The target was U6 snRNA-associated Sm-like protein LSm5.

Target sequence: MSSTILPLELIDRCIGSRIWVIMKTGREFTGKLLGFDDYVNMVLEDVTEFETTAEGQKVTNLKQTLLNGNQICMLVPGGNGPDP

Starting antibody Fv, with each chain numbered sequentially: VH: EVQLVQSGAEVKKPGESLKISCKGSGYISTLVYFGWVRQMPGKGLEWMGYIALYGLSTRYSEKFKVQVTISADKSISTAYLQWSSLKASDTAMYYCARADPSTDAGLALDVWGQGTLVTVSS VL: DIVMTQTPLSLSVTPGQPASISCRSSQSLILFFGTNALHWYLQKPGQSPQLLIYEASNRFSGVPDRFSGSGSGTDFTLKISRVEAEDVGVYYCMQVYGIPHTFGQGTKVEIK

Predicted structure:
Amino acid sequence: MSSTILPLELIDRCIGSRIWVIMKTGREFTGKLLGFDDYVNMVLEDVTEFETTAEGQKVTNLKQTLLNGNQICMLVPGGNGPDP
Amino acid sequence: EVQLVQSGAEVKKPGESLKISCKGSGYISTLVYFGWVRQMPGKGLEWMGYIALYGLSTRYSEKFKVQVTISADKSISTAYLQWSSLKASDTAMYYCARADPSTDAGLALDVWGQGTLVTVSS
Amino acid sequence: DIVMTQTPLSLSVTPGQPASISCRSSQSLILFFGTNALHWYLQKPGQSPQLLIYEASNRFSGVPDRFSGSGSGTDFTLKISRVEAEDVGVYYCMQVYGIPHTFGQGTKVEIK
């Protein structure tokens, strides 16, 4: 009997692994997903933030960050982020 | 050093309620997961579910979803396993164990409690 | 549910000889990034389980190098190069690829 993969099951499989997150603002993050809540607020570790500016791509490294779930546009399992 | 200390053995009658606990000692990140594993007498290990301390979200094996409640109090790094009405078939050893996604082991259960023996008989 | 099948279910080994335990899953355990969501545990008599191998092949801290894990996808193997008396117990594989997480039936290792 087939079962449908629930959207949260896909995110559950990413816990402990790196993901690429694209925010509604256009900012992008890569990091190790440590956990998330029912609103898909996410805690990432070993984070790289990518911001596209008029002068080009700005890259910032963070030890840990919380991403607000309502600002997430897309989640890419295993992504290394945008190509330079 | 992280240790998990579970509440003591319980002897209960069918129909009674029970809440057992699993307390992390030492430093416990609020980002860890506590899992519960059942071992019936003479049998193998069964994953019951887990709770993520962040957000207090739970995941259950469907077998146990309506039979038990998993909860936690993250202020004291303690997870709970609770029955509203015990059955004789609930007689088993119950282990708690943690996973820390920030380690290299991911969702592997790297620290285990000593177990809580629950005996349900008339 | 992902079914985990261990073979053999019981193994009797002469001290100092190798042992090999097979674990097969009903579907691939390869995560998006190539690692396998498969772990091995040992439960010694009268004790709680302990982690031996994580992600199919990585030895957990403090585990002797006579233990090794291999395999990928659906077929996994735990090997003990030279069984010692302290290695007696029940060995379990466990998948964490899908919910519910599931264990194999266990393999009891004894010294003959």
């Amino acid at each position: 009997m087939s079962s449908t993969i629930l959207p949260l099951e896909l995110i559950d499989r990413c816990i402990g692994s790196r993901i690429w997150v694209i925010m509604k603002t256009g900012r992008e993050f890569t990091g190790k997903l440590l956990g998330f809540d029912d609103y898909v607020n996410m805690v990432l570790e070993d984070v790289t933030e990518f911001e596209t500016t008029a002068e080009g791509q700005k890259v910032t490294n963070l030890k840990q960050t919380l991403l607000n779930g309502n600002q997430i546009c897309m989640l890419v399992p295993g992504g290394n982020g945008p190509d330079p | 050093e992280v240790q998990l200390v579970q509440s003591g053995a319980e002897v209960k009658k069918p129909g009674e309620s029970l809440k057992i606990s699993c307390k992390g000692s030492g430093y416990i990140s609020t980002l860890v997961y506590f899992g519960w594993v059942r071992q019936m007498p003479g049998k193998g290990l069964e994953w019951m579910g887990y709770i993520a301390l962040y957000g207090l979200s739970t995941r259950y094996s469907e077998k146990f979803k309506v039979q038990v409640t998993i909860s936690a109090d993250k202020s004291i790094s303690t997870a709970y396993l609770q029955w509203s009405s015990l059955k004789a078939s609930d007689t088993a050893m119950y282990y708690c164990a943690r996973a820390d996604p920030s380690t290299d082991a991911g969702l592997a259960l790297d620290v285990w409690g000593q177990g809580t023996l629950v005996t349900v008989s008339s | 549910d992902i079914v985990m099948t261990q073979t053999p279910l019981s193994l009797s080994v002469t001290p100092g000889q190798p042992a090999s335990i097979s674990c097969r899953s009903s579907q691939s355990l390869i995560l998006f990034f190539g690692t396998n969501a498969l772990h091995w545990y040992l439960q010694k008599p009268g004790q709680s389980p302990q982690l031996l191998i994580y992600e199919a092949s990585n030895r957990f801290s403090g585990v002797p190098d006579r233990f090794s894990g291999s395999g990928s996808g659906t077929d996994f193997t735990l090997k003990i190069s030279r069984v010692e008396a302290e290695d007696v117990g029940v060995y379990y594989c466990m998948q964490v690829y899908g919910i519910p997480h599931t264990f194999g039936q266990g393999t009891k290792v004894e010294i003959k």

All structures and effects on binding described here were inferred by computation, and none was measured.

The first design carried light Y97F in CDR-L3, where the tyrosine lay against target Arg13 and made a backbone hydrogen bond to it. The mutation was predicted to be neutral, so the starting sequence remained the working design. Phenylalanine lost the hydrogen bond but still touched Arg13, while light Phe33 picked up target Gly78. The ring probably mattered more than its hydroxyl.

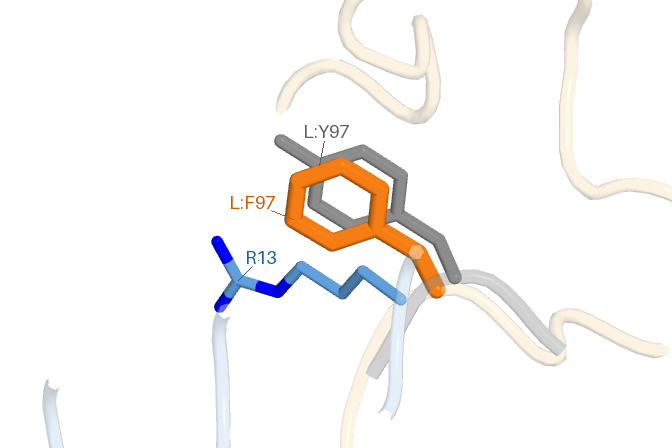
Light Y97F beside target Arg13, with the old side chain in gray, the new one in orange and the target in blue. Here and below, any dashes link polar atoms that lie close in one sampled model; the discussion ignores those that don't recur across predictions.

Heavy G55L added a side chain in CDR-H2, where glycine had only grazed target Asp37. This was expected to enhance affinity, and it became the working design. Leucine reached target Phe36, Asp37 and Val43, plausibly covering exposed nonpolar surface. Heavy Tyr54 and Ser102 gave up some packing, but heavy Tyr33 and Ser57 gained hydrogen bonds to the target backbone at Leu34 and Phe36, respectively.

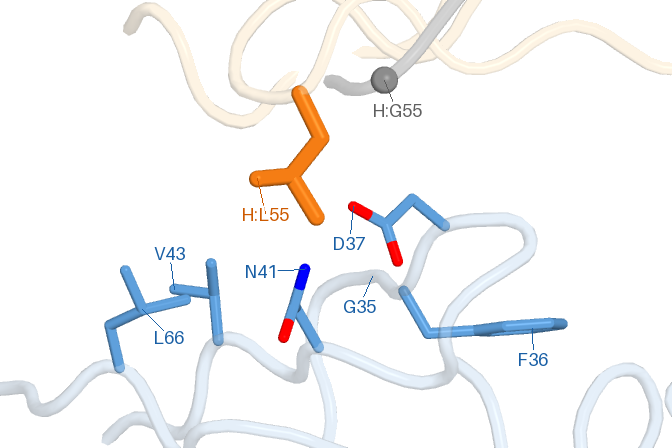
Heavy G55L with target Phe36, Asp37, Val43 and their neighbors.

The next design combined heavy L55N, heavy P101T and light L31W. Heavy Leu55 had covered target Phe36, Asp37 and Val43, and light Leu31 had touched target Arg13. Heavy Pro101, in CDR-H3, had rested on target Ile15 and Leu34 while its backbone bonded to Lys32. The combination was predicted to be severely damaging and was dropped. No reliable binding arrangement emerged. Two hydrophobic contacts turning polar could explain this, as could the bulky tryptophan, but no single mutation could be blamed.

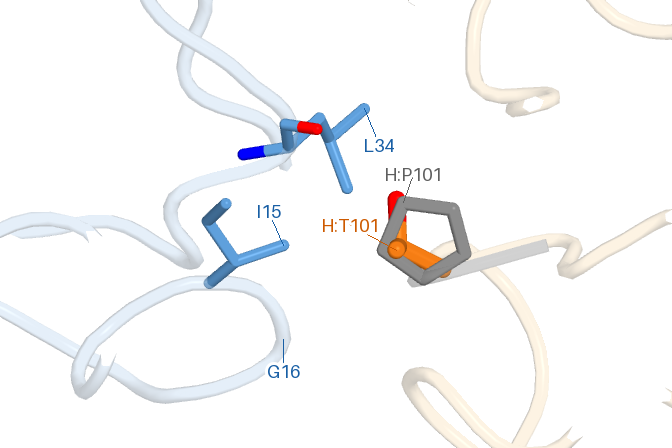
Heavy P101T, with the variant overlaid on the earlier design's pose, near target Ile15, Gly16 and Leu34.

In CDR-L1, light F33P replaced a ring that contacted target Ser17, Pro77 and Gly78. It was expected to reduce affinity and was not kept. Proline made no lasting contact, and neighboring light Phe32 shifted from target Leu10 and Cys14 toward Ser17 and Gly78. Farther away, light Ile99 gained target Asp12 and heavy Leu55 lost target Val43. Proline's constrained backbone may have reshaped the loop.

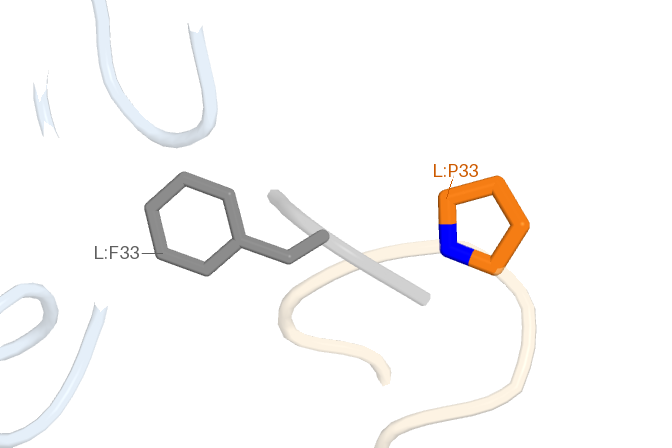
Light F33P, with the old binder overlaid on the new pose and no target residue near enough to draw.

Heavy L107F enlarged a CDR-H3 leucine that sat against target Ile15. The prediction was strongly deleterious, and leucine stayed. The complex could not be modelled with confidence, leaving no new contacts to inspect. Both side chains are hydrophobic, so the likelier problem was a rigid ring too large for the space.

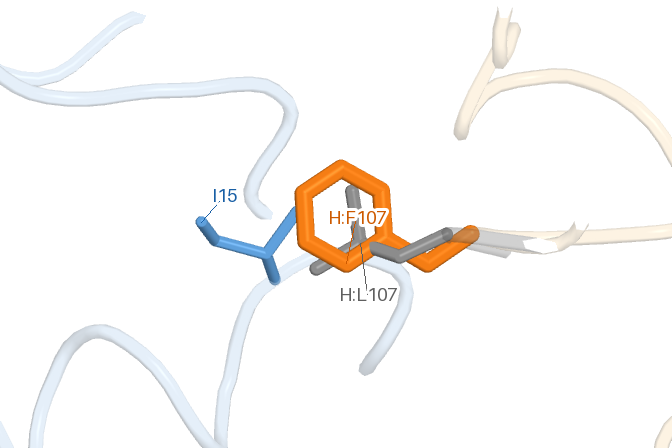
Heavy L107F next to target Ile15.

Heavy R59G removed the CDR-H2 side chain that formed a salt bridge with Asp12 on the target's helix. A large reduction in affinity was expected, and the working design stood. The variant had no dependable placement on the target. Glycine could neither pair with the aspartate nor fill the vacated space, and it may also have loosened the backbone.

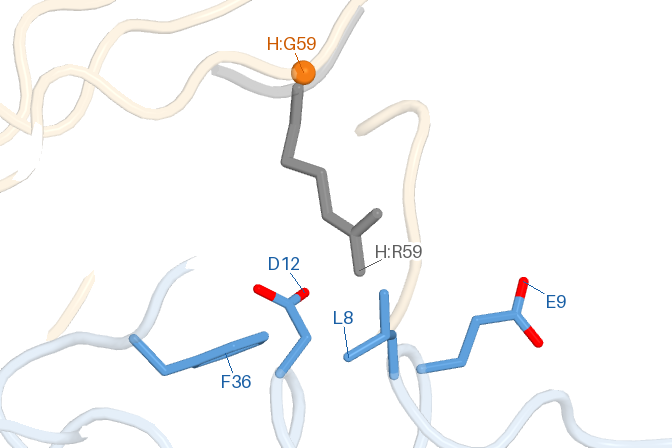
Heavy R59G with target Leu8, Glu9, Asp12 and Phe36.

Heavy R59L exchanged the same partner of target Asp12 for a branched hydrophobic residue. This too was predicted to be highly damaging and was set aside. Again no trustworthy complex formed in the model. Since nonpolar bulk did not stand in for arginine, the position seemed to depend on charge, reach or both.

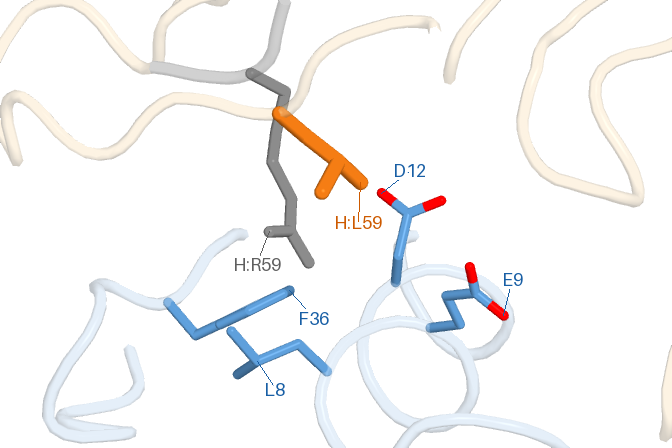
Heavy R59L amid target Leu8, Glu9, Asp12 and Phe36.

Light F33D put a small acidic residue in place of the ring lying on target Ser17, Pro77 and Gly78. Predicted to be advantageous, it joined heavy G55L in the working design. Aspartate traded the packing for a hydrogen bond to Ser17. A polar partner apparently suited that serine's hydroxyl better than a ring did, whereas proline had removed the ring and offered nothing in return.

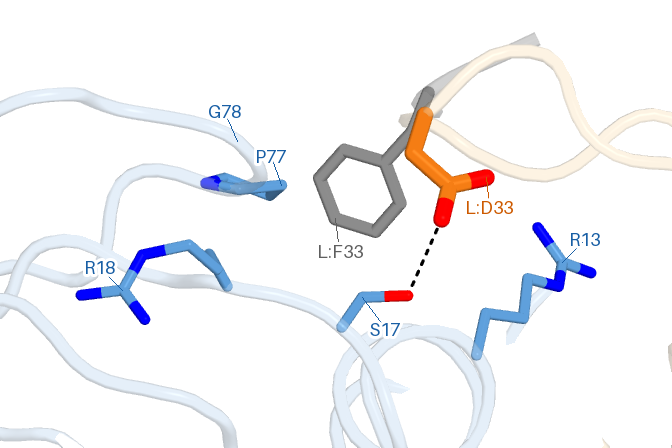
Light F33D with target Arg13, Ser17, Arg18, Pro77 and Gly78.

Next door, light F32L altered a phenylalanine that spanned target Leu10, Cys14 and Pro77. The mutation was predicted to be deleterious, so phenylalanine was retained. Leucine touched only Pro77, losing both contacts on the helix. It was probably too small to bridge the helix and the strand as the broad ring had.

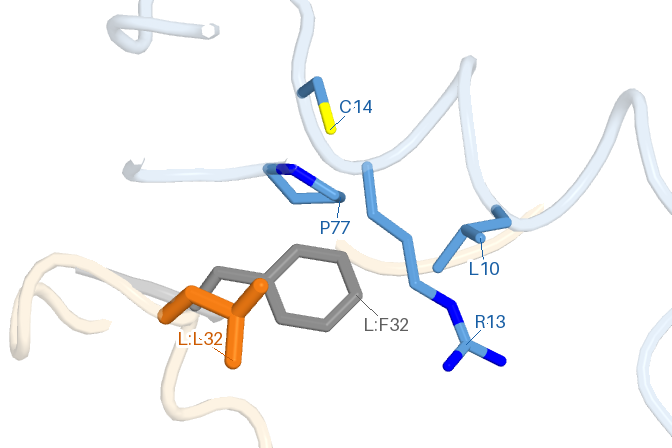
Light F32L among target Leu10, Arg13, Cys14 and Pro77.

Heavy L55F placed a ring where leucine met target Phe36, Asp37 and Val43. It was predicted to be beneficial and was carried forward. Phenylalanine kept those partners and added target Gly35, Asn41, Met42 and Leu66. Heavy Leu31 also reached Val43, although heavy Ser57 no longer touched Asp37. Wider coverage of the target's strands was the likely advantage.

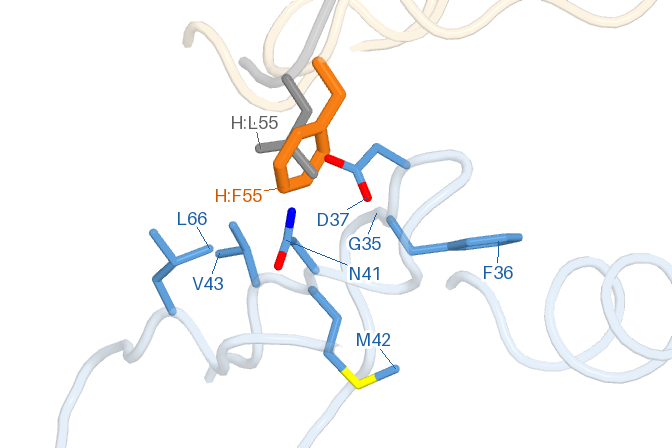
Heavy L55F against target Gly35, Phe36, Asp37, Asn41, Met42, Val43 and Leu66.

In CDR-H3, heavy S102W changed a serine whose backbone hydrogen-bonded to target Lys32. This design was expected to reduce affinity sharply and was discarded. Yet tryptophan preserved the bond and added packing against target Glu45 and Asp46, so the contacts alone did not explain the result. One possibility was that the large ring shielded those acidic groups from water.

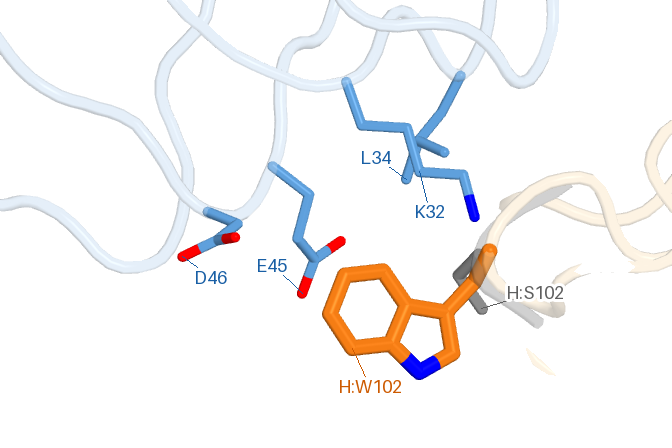
Heavy S102W near target Lys32, Leu34, Glu45 and Asp46.

Heavy Y33A shortened a CDR-H1 tyrosine that leaned on target Ile15 and hydrogen-bonded to the backbone of target Leu34. The effect was predicted to be very damaging, and tyrosine stayed. Alanine had no stable contact with the target. Elsewhere, heavy Phe55 lost target Met42, and light Tyr97 gained a backbone hydrogen bond to target Arg13. The tyrosine had probably served as an anchor, supplying both packing and a polar link.

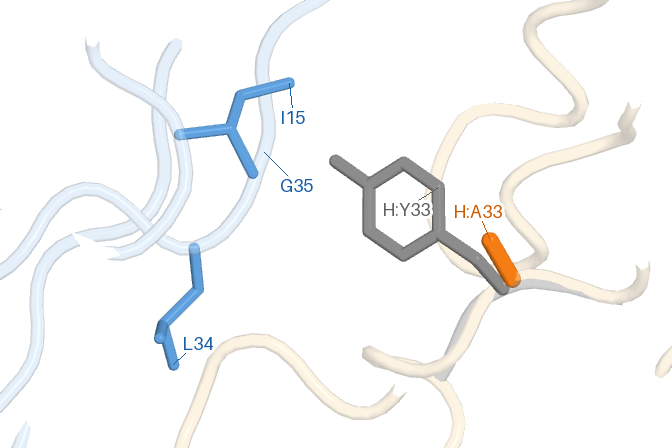
Heavy Y33A with target Ile15, Leu34 and Gly35.

Another design brought together heavy T30I, A52F and F55L. Neither Thr30 in CDR-H1 nor Ala52 in CDR-H2 had consistently touched the target, while heavy Phe55 had covered the broad patch around target Phe36, Val43 and Leu66. The set was expected to enhance affinity, and all three mutations entered the working design.

Heavy Ile30 made no steady contact, heavy Phe52 settled onto target Leu34, Gly35 and Val43, and heavy Leu55 resumed its smaller footprint on Phe36, Asp37 and Val43. Heavy Ser102 gained a hydrogen bond to target Glu45, while heavy Leu31 and Pro101 lost target Val43 and Ile15, respectively. The new ring at heavy position 52 was a plausible contributor, but its effect was not isolated.

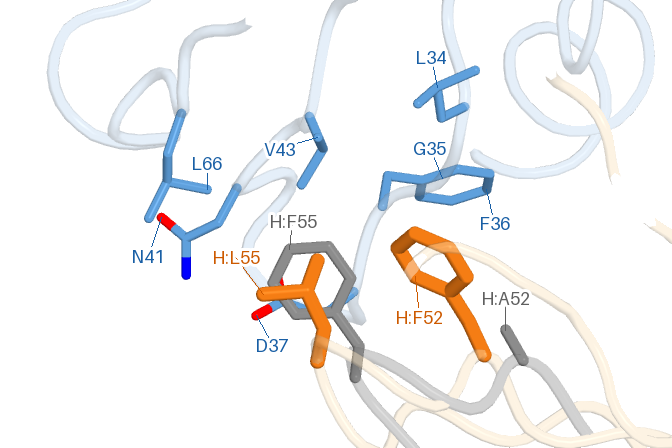
Heavy F55L and A52F with target residues including Leu34, Gly35, Phe36, Asp37 and Val43.

Heavy R59H substituted histidine for the arginine paired with target Asp12. It was predicted to be deleterious and was not adopted. Histidine rested on target Phe36 without a salt bridge, and heavy Tyr50 hydrogen-bonded to Asp12 instead. These substitute contacts may have kept the penalty below that of glycine or leucine, although the surrounding design had also changed. A shorter, mostly uncharged side chain still appeared unable to do arginine's job.

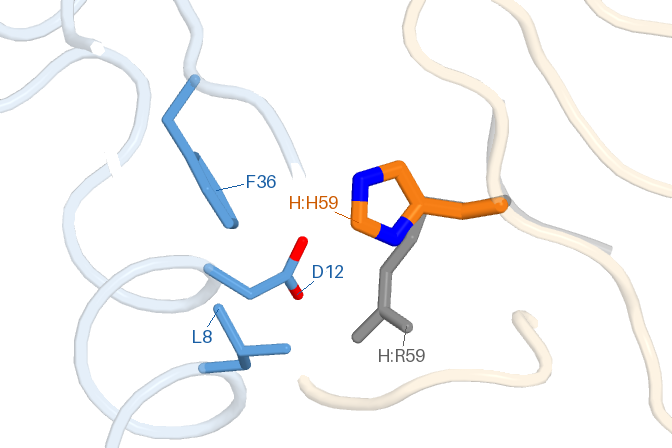
Heavy R59H beside target Leu8, Asp12 and Phe36.

Heavy T103E introduced a negative charge in CDR-H3, where the threonine's backbone bonded to target Lys32. The mutation was predicted to be tolerated, with no clear gain, so the working design was unchanged. Glutamate only brushed the lysine, without the backbone bond or a salt bridge. That bond was perhaps dispensable because heavy Pro101 and Ser102 also held Lys32.

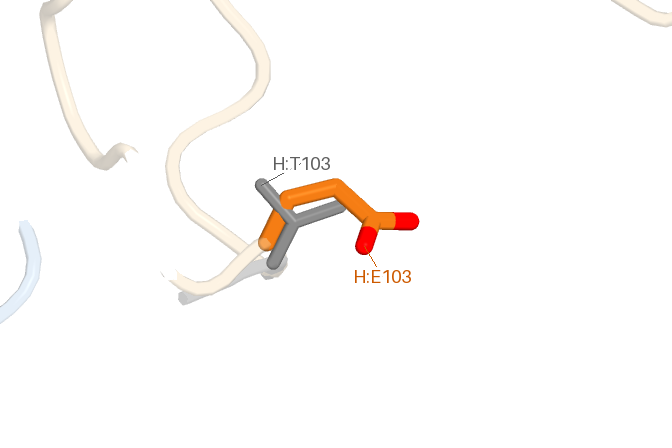
Heavy T103E, with no target residue close enough to be shown.

Heavy L55F was then tried alongside heavy Ile30 and Phe52, again replacing a leucine on target Phe36, Asp37 and Val43. This time it was predicted to be neutral, and leucine remained. Phenylalanine recovered its wider patch, including target Gly35, Asn41, Met42 and Leu66, but heavy Phe52 lost Val43 as heavy Leu31 gained it. The two rings may have served overlapping roles, which would explain why the same mutation had helped only when heavy position 52 was alanine.

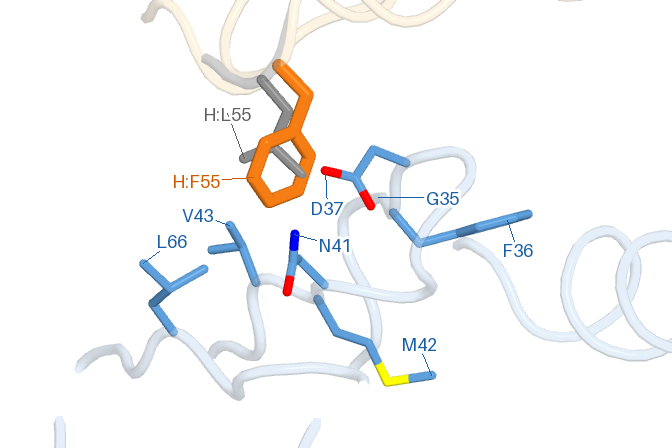
Heavy L55F in the design containing heavy Phe52, with target residues including Gly35, Phe36, Asp37, Val43 and Leu66.

The best design overall carried heavy T30I, A52F and G55L together with light F33D. It was expected to enhance affinity greatly over the start, and its interface was modelled with confidence.

Final sequence: VH: EVQLVQSGAEVKKPGESLKISCKGSGYISILVYFGWVRQMPGKGLEWMGYIFLYLLSTRYSEKFKVQVTISADKSISTAYLQWSSLKASDTAMYYCARADPSTDAGLALDVWGQGTLVTVSS VL: DIVMTQTPLSLSVTPGQPASISCRSSQSLILFDGTNALHWYLQKPGQSPQLLIYEASNRFSGVPDRFSGSGSGTDFTLKISRVEAEDVGVYYCMQVYGIPHTFGQGTKVEIK

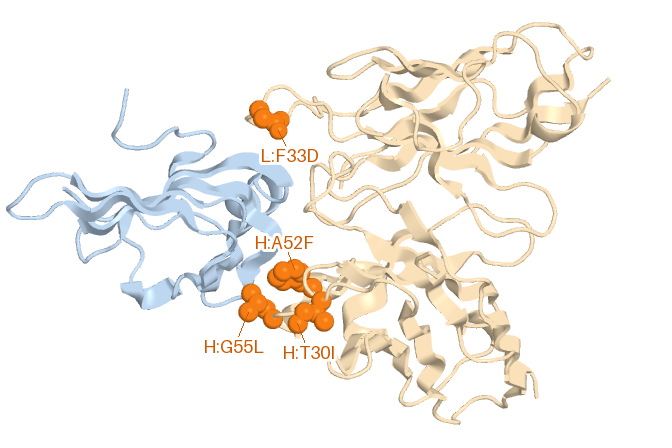
The whole final complex, with the target in pale blue, the binder in pale orange and side chains that differ from the start as orange spheres.

Taken together, the predictions favored hydrophobic cover for the target's strands around Leu34, Gly35, Phe36 and Val43. Heavy Phe52 provided it along with either leucine or phenylalanine at heavy position 55. Around the helix, they favored heavy Arg59 for its salt bridge to target Asp12, light Phe32 across target Leu10, Cys14 and Pro77, and heavy Tyr33 and Leu107 against target Ile15. Target Ser17 was best served by a hydrogen-bonding aspartate at light position 33. Either tyrosine or phenylalanine sufficed at light position 97, beside target Arg13, and the backbone of heavy positions 101 to 103 held target Lys32.

The predictions argued against larger rings at heavy positions 102 and 107, proline at light position 33, trimming heavy Tyr33 or light Phe32, and giving up the salt bridge. Added bulk was favored mainly where CDR-H2 faced the target's strands, and even there more contacts did not always mean higher predicted affinity.